Q: The site on the crossover junction endodeoxyribonuclease RuvC from Acidobacteriota mixes nonpolar helical surface with arginines, histidines and exposed backbone. How does a binder cover the oily parts while accommodating the polar groups beside them?

The target sequence is: MARVLGLDPGTRVTGWGLLDGDTRTVTAVEFGRLLPSRNLSRPAALASLTEHLGELLGRLTPDVVVIETPFTGRFPQAALALAETRGALLVALGRWGGEIVEIEPARVKAAVVGHGRAEKQQVAYVVRHALGLRAEPPPDAADALALALCHLRSVLP

The starting 65-residue minibinder is: HPTEEEEEGEAAVAVILMLLGVELSPAEKEDAKEFFRKLVELPPEEKQGAFFAHFRRVAEARAAQ

Folding the sequences together gives this model.
Amino acid sequence: MARVLGLDPGTRVTGWGLLDGDTRTVTAVEFGRLLPSRNLSRPAALASLTEHLGELLGRLTPDVVVIETPFTGRFPQAALALAETRGALLVALGRWGGEIVEIEPARVKAAVVGHGRAEKQQVAYVVRHALGLRAEPPPDAADALALALCHLRSVLP
Amino acid sequence: HPTEEEEEGEAAVAVILMLLGVELSPAEKEDAKEFFRKLVELPPEEKQGAFFAHFRRVAEARAAQ
């Protein structure tokens, strides 16, 4: 059994999803979103995110965290903000000290072409059916679950 | 104007691309779309097993090349 936590960094919202699985079954144990409190300065929001991830790691106790590789889109401002958020998450992951895997899924390339909300809903729809969920996960959590699933499948026969 | 079926097919391709980490061939894309249409109609308790069996077959076929 492997406990795999996927992290999908956004400029403000970070999706997460925990899978527990073996060669025969995969279970979506828990999923959700990390959000900074409203009305915080950027430094305070990043610090809040770092603390929230640290607390989440302590609660979920994953064997490995999977995070998407850096992404550079057509909007350089968004790319810089995403890198800052990813940096805060990496600080929390570094303090946690566990195994970190970076994945460059092809979905990143599709996002470069400027896809909207419909694309995110489609991913959540597919993830729901692939994992046999009764209801669709939130889009950001669905992306995180997909990252965790990608890693889990790469290490199973 | 894409149909609902085409949109579902593209979403299935996107997820498979995400899982494999590589671009799919045209044949693999069509296979993924066809498989996902069948998957959607399965009972929830059967979907996960069917999905991973299919994904495993795709991964094995690529490894044989």
């Amino acid at each position: 059994m492997a406990r795999v936590l996927g992290l999908d960094p956004g400029t403000r919202v970070t999706g997460w999803g925990l899978l527990d699985g073996d060669t025969r079954t995969v279970t979506a144990v828990e999923f959700g979103r990390l959000l900074p409190s409203r009305n915080l300065s950027r430094p305070a929001a990043l610090a809040s995110l770092t603390e929230h991830l640290g607390e989440l790691l302590g609660r979920l106790t994953p064997d490995v965290v999977v995070i998407e590789t850096p992404f550079t889109g057509r909007f350089p401002q968004a790319a810089l903000a995403l890198a800052e958020t990813r940096g805060a998450l990496l600080v929390a992951l570094g303090r946690w000290g566990g195994e970190i895997v970076e994945i460059e899924p092809a979905r990143v390339k599709a996002a470069v072409v400027g896809h909207g909300r419909a694309e995110k809903q489609q991913v959540a729809y597919v993830v729901r059916h692939a994992l046999g969920l009764r209801a669709e996960p939130p889009p950001d959590a669905a992306d995180a679950l997909a990252l965790a699933l990608c890693h889990l499948r790469s290490v199973l026969p | 104007h894409p149909t609902e079926e085409e949109e579902e097919g593209e979403a299935a391709v996107a997820v498979i691309l995400m899982l494999l980490g590589v671009e799919l061939s045209p044949a693999e894309k069509e296979d993924a779309k066809e498989f996902f249409r069948k998957l959607v109609e399965l009972p929830p308790e059967e979907k996960q097993g069917a999905f991973f069996a299919h994904f495993r077959r795709v991964a094995e076929a690529r490894a044989a090349q």

A: Comparing substitutions gives some clues. Each candidate is judged against the parent sequence, meaning the best design so far. All structures and outcomes here are computed predictions, untested by experiment.

Q: What happens with Val22 to Trp, in a binder loop?

A: The modelled interface deteriorates, so valine stays. Val22 has no lasting contact with the target, and the tryptophan candidate cannot be placed reliably, leaving the cause unclear.

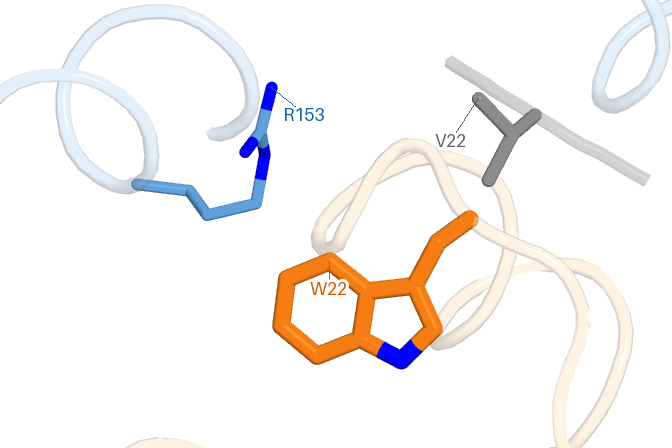
Val22 to Trp near target Arg153, with the old side chain gray, the new one orange and target residues blue. In every panel, a dashed line is a polar contact in that particular model; the discussion ignores those that don't recur across predictions.

Q: And Leu17 to Glu, in the binder's first helix?

A: This is expected to enhance affinity greatly, and Glu17 enters the parent sequence. Neither residue steadily touches the target, but binder Ala11 now meets target Val123, and binder Ala12 meets target Val126. Replacing a greasy side chain outside the interface with a charged one may help the helix settle.

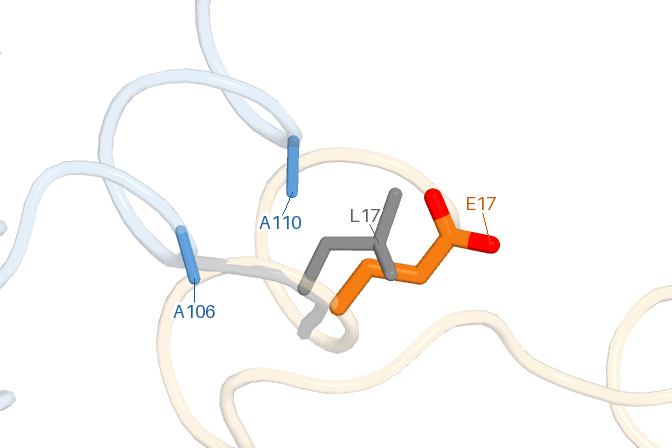
Leu17 to Glu, with target Ala106 and Ala110.

Q: What about the next residue, Met18 to Ile?

A: The modelled interface deteriorates sharply, and methionine is kept. Met18 lies against target Ala146, Leu147 and Cys150, whereas isoleucine yields no dependable binding arrangement. Both are nonpolar, so methionine's reach and flexibility probably matter.

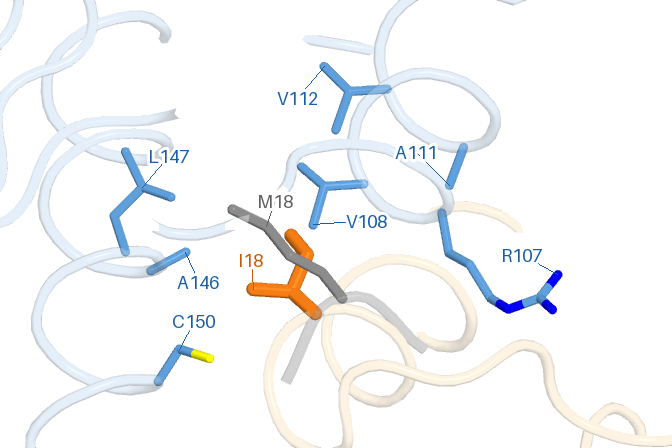
Met18 to Ile, with target residues including Ala146, Leu147 and Cys150.

Q: How does Leu19 to Gln fare, in the same helix?

A: It is expected to reduce affinity and is dropped. Glutamine keeps leucine's contacts with target Leu149 and Cys150 and hydrogen-bonds to the backbone of Ala146 and Cys150. However, its own backbone no longer bonds to target Arg107 and Arg153, and binder Met18 loses Cys150. A polar amide seems poorly suited to this nonpolar patch.

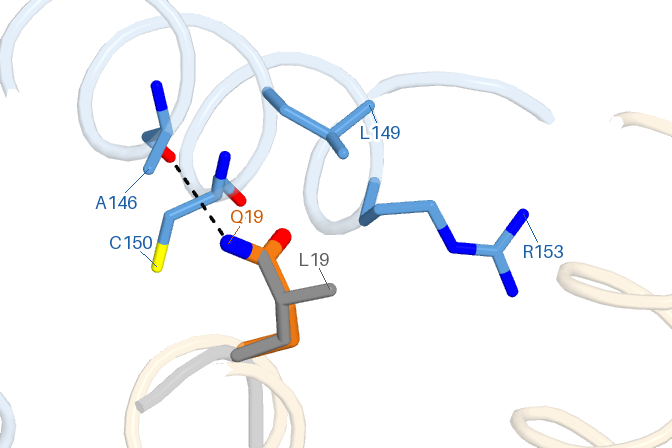
Leu19 to Gln, with target Ala146, Leu149, Cys150 and Arg153.

Q: And Arg56 to Lys, in the binder's third helix?

A: Predicted affinity is essentially unchanged, so arginine remains. Arg56 sits near the similarly charged target Arg24, while lysine makes no persistent contact. Easing that close approach while staying positive apparently offers little.

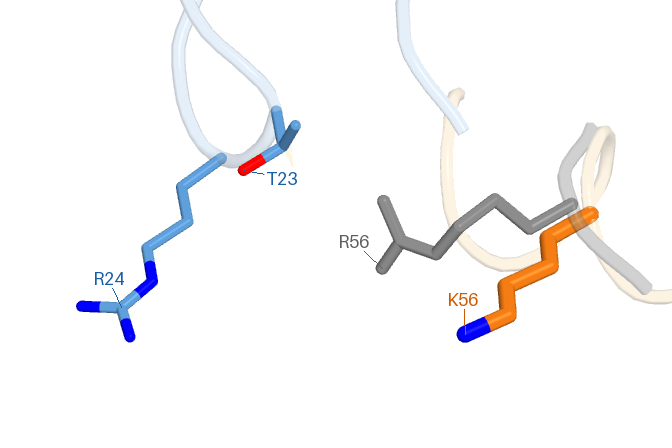
Arg56 to Lys, with target Thr23 and Arg24.

Q: Suppose Ala11 to Pro, in the first helix, accompanies Arg56 to Lys?

A: That pair is expected to reduce affinity severely and is discarded. Ala11 normally nestles against target Gln122 and Val123, but this candidate has no reliable placement. Since the lysine alone is neutral, proline is the likely cause, perhaps by disrupting the helix's backbone hydrogen bonds.

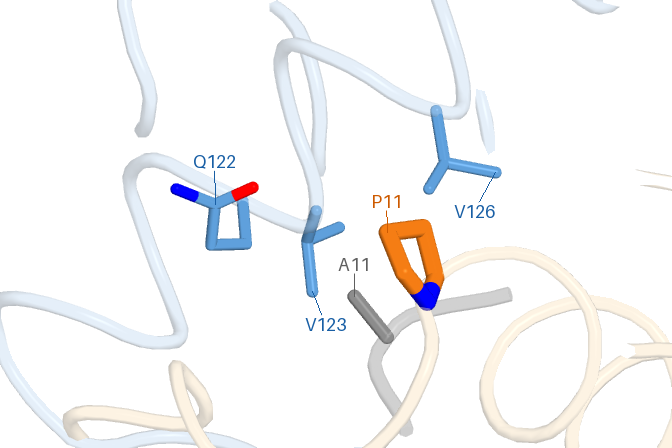
Ala11 to Pro, laid onto the parent's pose, with target Gln122, Val123 and Val126.

Q: What of Leu39 to Ala with Val40 to Lys, in the second helix?

A: The modelled interface deteriorates badly, and neither is retained. Both original residues touch target His129, and Val40 also touches target Tyr125. How the candidate would sit is uncertain. Lost nonpolar bulk, the added charge or both could be responsible.

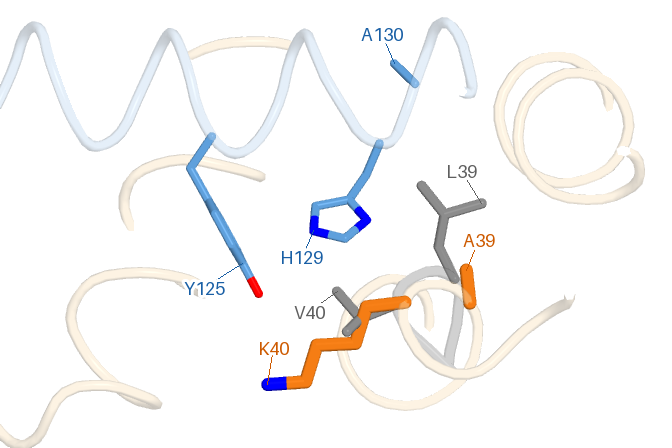
Leu39 to Ala and Val40 to Lys, with target Tyr125, His129 and Ala130.

Q: And Ala12 to Arg, in the first helix?

A: Expected affinity falls steeply, so alanine stays. Ala12 rests against target Val126, and with arginine no convincing complex emerges. There is probably too little room for a long, charged side chain.

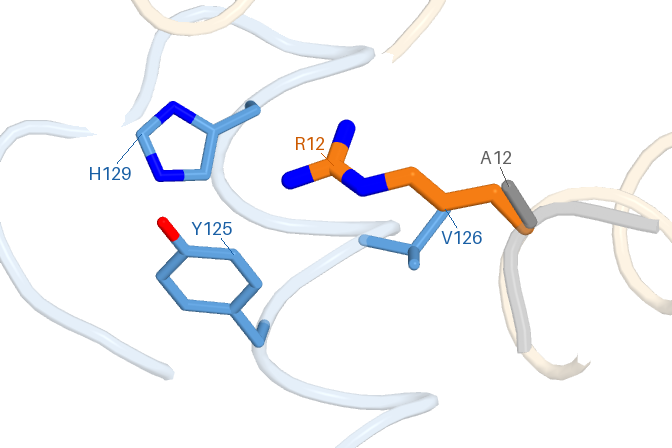
Ala12 to Arg, laid onto the parent's pose, with target Tyr125, Val126 and His129.

Q: What does Phe55 to Leu do in the third helix?

A: The modelled interface improves substantially, and Leu55 joins the parent sequence. Phenylalanine leans on target Arg153; leucine has no steady contact here, while binder Gln48 gains one with target Leu131. The smaller side chain may let the helix seat better, though the contacts hardly explain so large a gain.

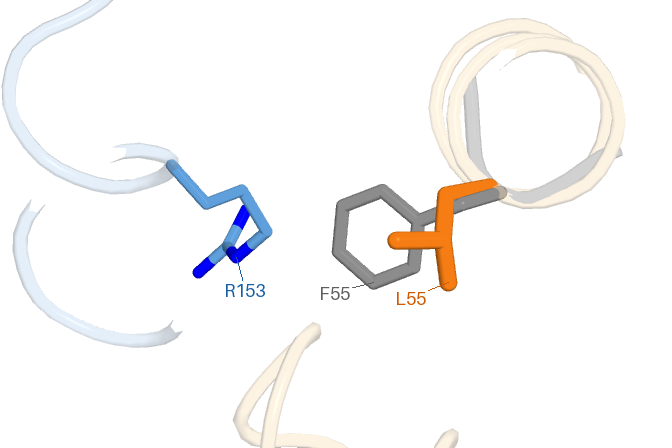
Phe55 to Leu, with target Arg153.

Q: How about Leu19 to Glu together with Arg56 to Tyr?

A: They are expected to reduce affinity and are set aside. Glutamate preserves leucine's contacts and adds a hydrogen bond to the backbone of target Cys150, and binder Met18 gains target Leu147. Tyrosine removes the like charge near target Arg24 but finds no stable partner. Burying glutamate may cost more than these gains repay, although neither substitution is isolated.

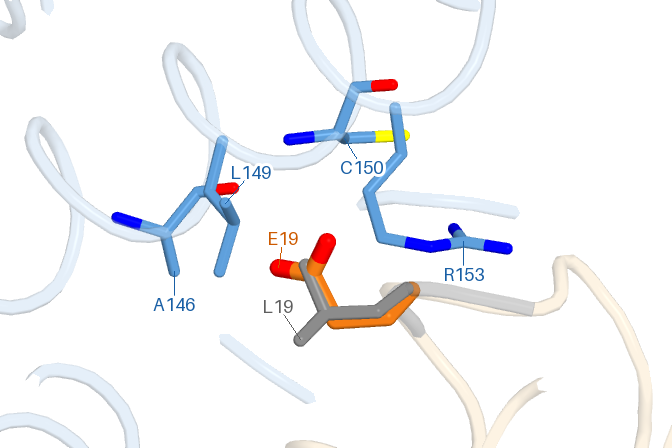
Leu19 to Glu, with target Ala146, Leu149, Cys150 and Arg153.

Q: And Ala11 to Trp?

A: The modelled interface deteriorates markedly, so Ala11 remains. Tryptophan still touches target Gln122 but loses Val123, and binder Glu7 loses its contact with Gln122. The large ring plausibly holds the helices apart.

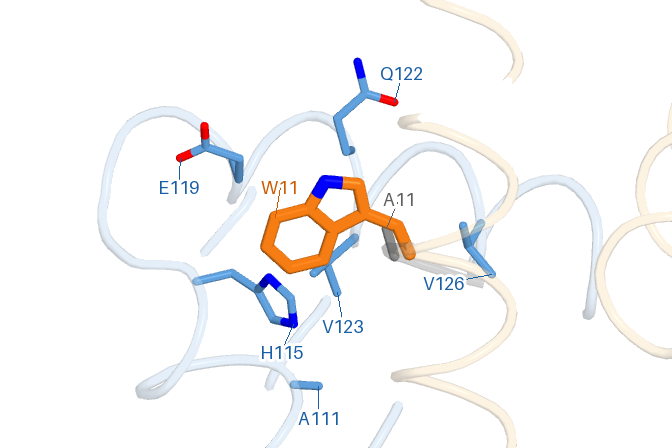
Ala11 to Trp, with target residues including Gln122, Val123 and Val126.

Q: What follows from Phe51 to Leu, in the third helix?

A: A large reduction in affinity is expected, and phenylalanine is kept. Either residue touches target Ala130, but binder Leu19 loses its backbone hydrogen bond to target Arg107, while binder Pro44 meets target Gly132. These distant changes suggest that the ring helps orient the whole binder.

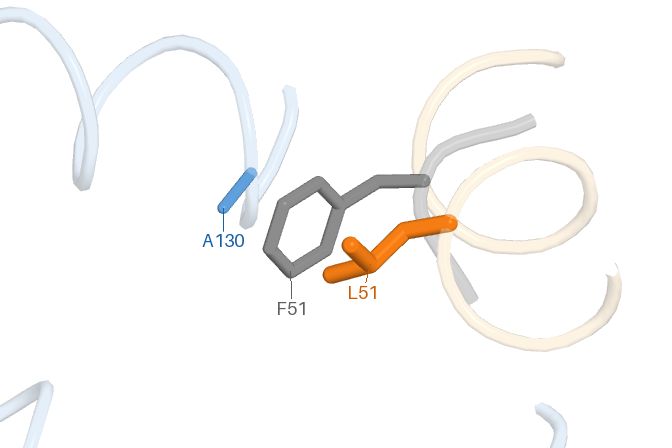
Phe51 to Leu, with target Ala130.

Q: And its neighbour, Phe52 to Leu?

A: Predicted affinity holds about level, and the parent sequence stands. Phe52 covers target Thr23 through Val26 and Leu149. Leucine only grazes most of these, and binder Met18 loses target Val108. The ring's broad contact apparently contributes less than its extent suggests.

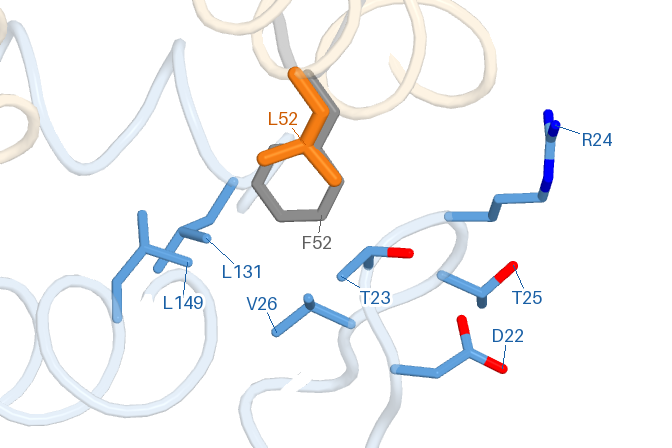
Phe52 to Leu, with target residues including Thr23, Arg24, Val26 and Leu149.

Q: What about Glu7 to Lys, in the first helix, with Arg56 to Asp?

A: The modelled interface improves, and both are carried forward. Lys7 keeps the contact with target Gln122, while Asp56 replaces the like charge near target Arg24 with a salt bridge to target Arg153. Binder Glu4 gains a hydrogen bond to Gln122 and binder Leu55 reaches Arg153, though binder Gln48 loses its bond to the backbone of target Leu131. Better charge matching is plausible, but neither substitution can take the credit alone.

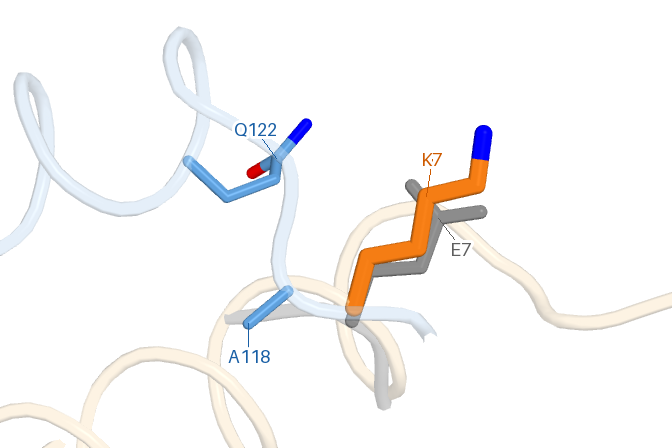
Glu7 to Lys, with target Ala118 and Gln122.

Q: How does Gly21 to Asp fare, in the loop after the first helix?

A: It makes no appreciable difference to expected affinity, so glycine stays. Gly21 just brushes target Arg107. Aspartate makes fuller contact, but no salt bridge appears despite the opposite charges.

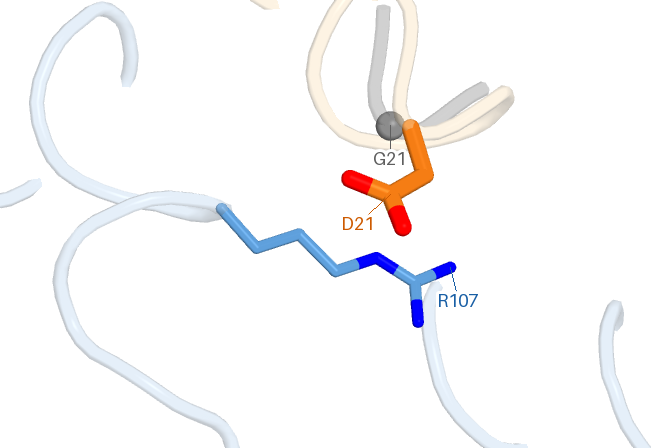
Gly21 to Asp, with target Arg107.

Q: And Phe52 to Thr?

A: The modelled interface is about as good as before, and Phe52 is retained. Threonine gives up the ring's contacts with target Thr25, Val26, Leu149 and Arg153, but still touches Arg24 and hydrogen-bonds to its backbone. Binder Asp56 also gains a salt bridge to Arg24. Polar gains may offset the lost packing.

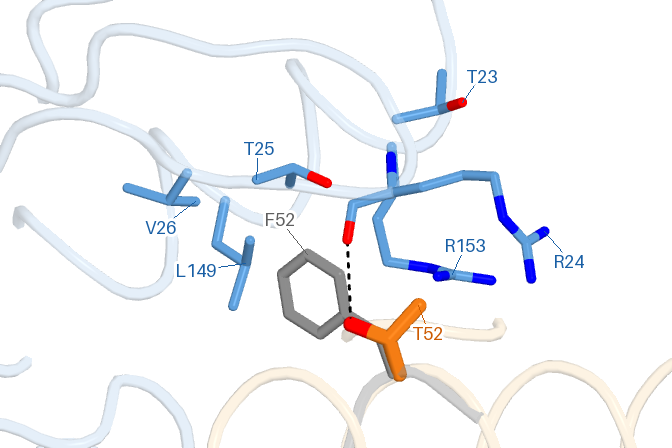
Phe52 to Thr, with target residues including Arg24, Val26, Leu149 and Arg153.

Q: Which candidate ranks highest overall?

A: The one combining Leu17 to Glu, Phe55 to Leu, Glu7 to Lys and Arg56 to Asp. Its interface is confidently modelled and far better than the starting design's.

Its sequence is: HPTEEEKEGEAAVAVIEMLLGVELSPAEKEDAKEFFRKLVELPPEEKQGAFFAHLDRVAEARAAQ

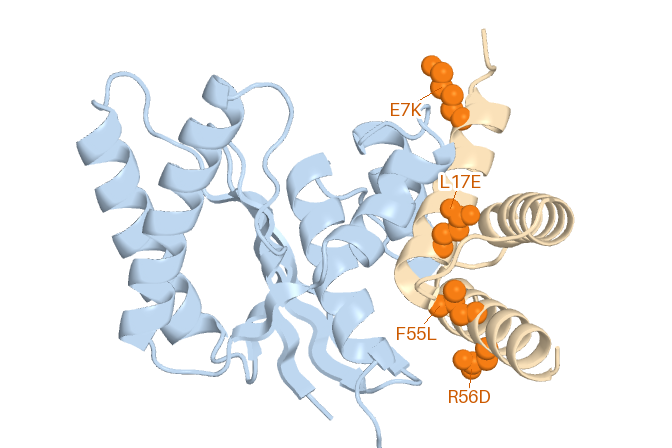
The final complex, with the target pale blue, the binder pale orange and side chains differing from the start as orange spheres.

Q: What does this target want from a binder?

A: The predictions favor a closely fitted nonpolar core. That means small residues at binder positions 11 and 12 against target Val123 and Val126, flexible Met18 by target Ala146, Leu19 against target Leu149 and Cys150, and aromatic Phe51 over target Ala130. Binder Leu39 and Val40, judged only together, suit the surface around target His129.

Around that core, they favor binder Glu17, Leu55 and the pairing of Lys7 with Asp56, the latter facing target Arg153. Binder positions 21 and 52 appear more tolerant. They argue against proline or bulk at 11, arginine at 12, branched isoleucine at 18, polar side chains at 19, tryptophan at 22 and trading the ring at 51 for leucine.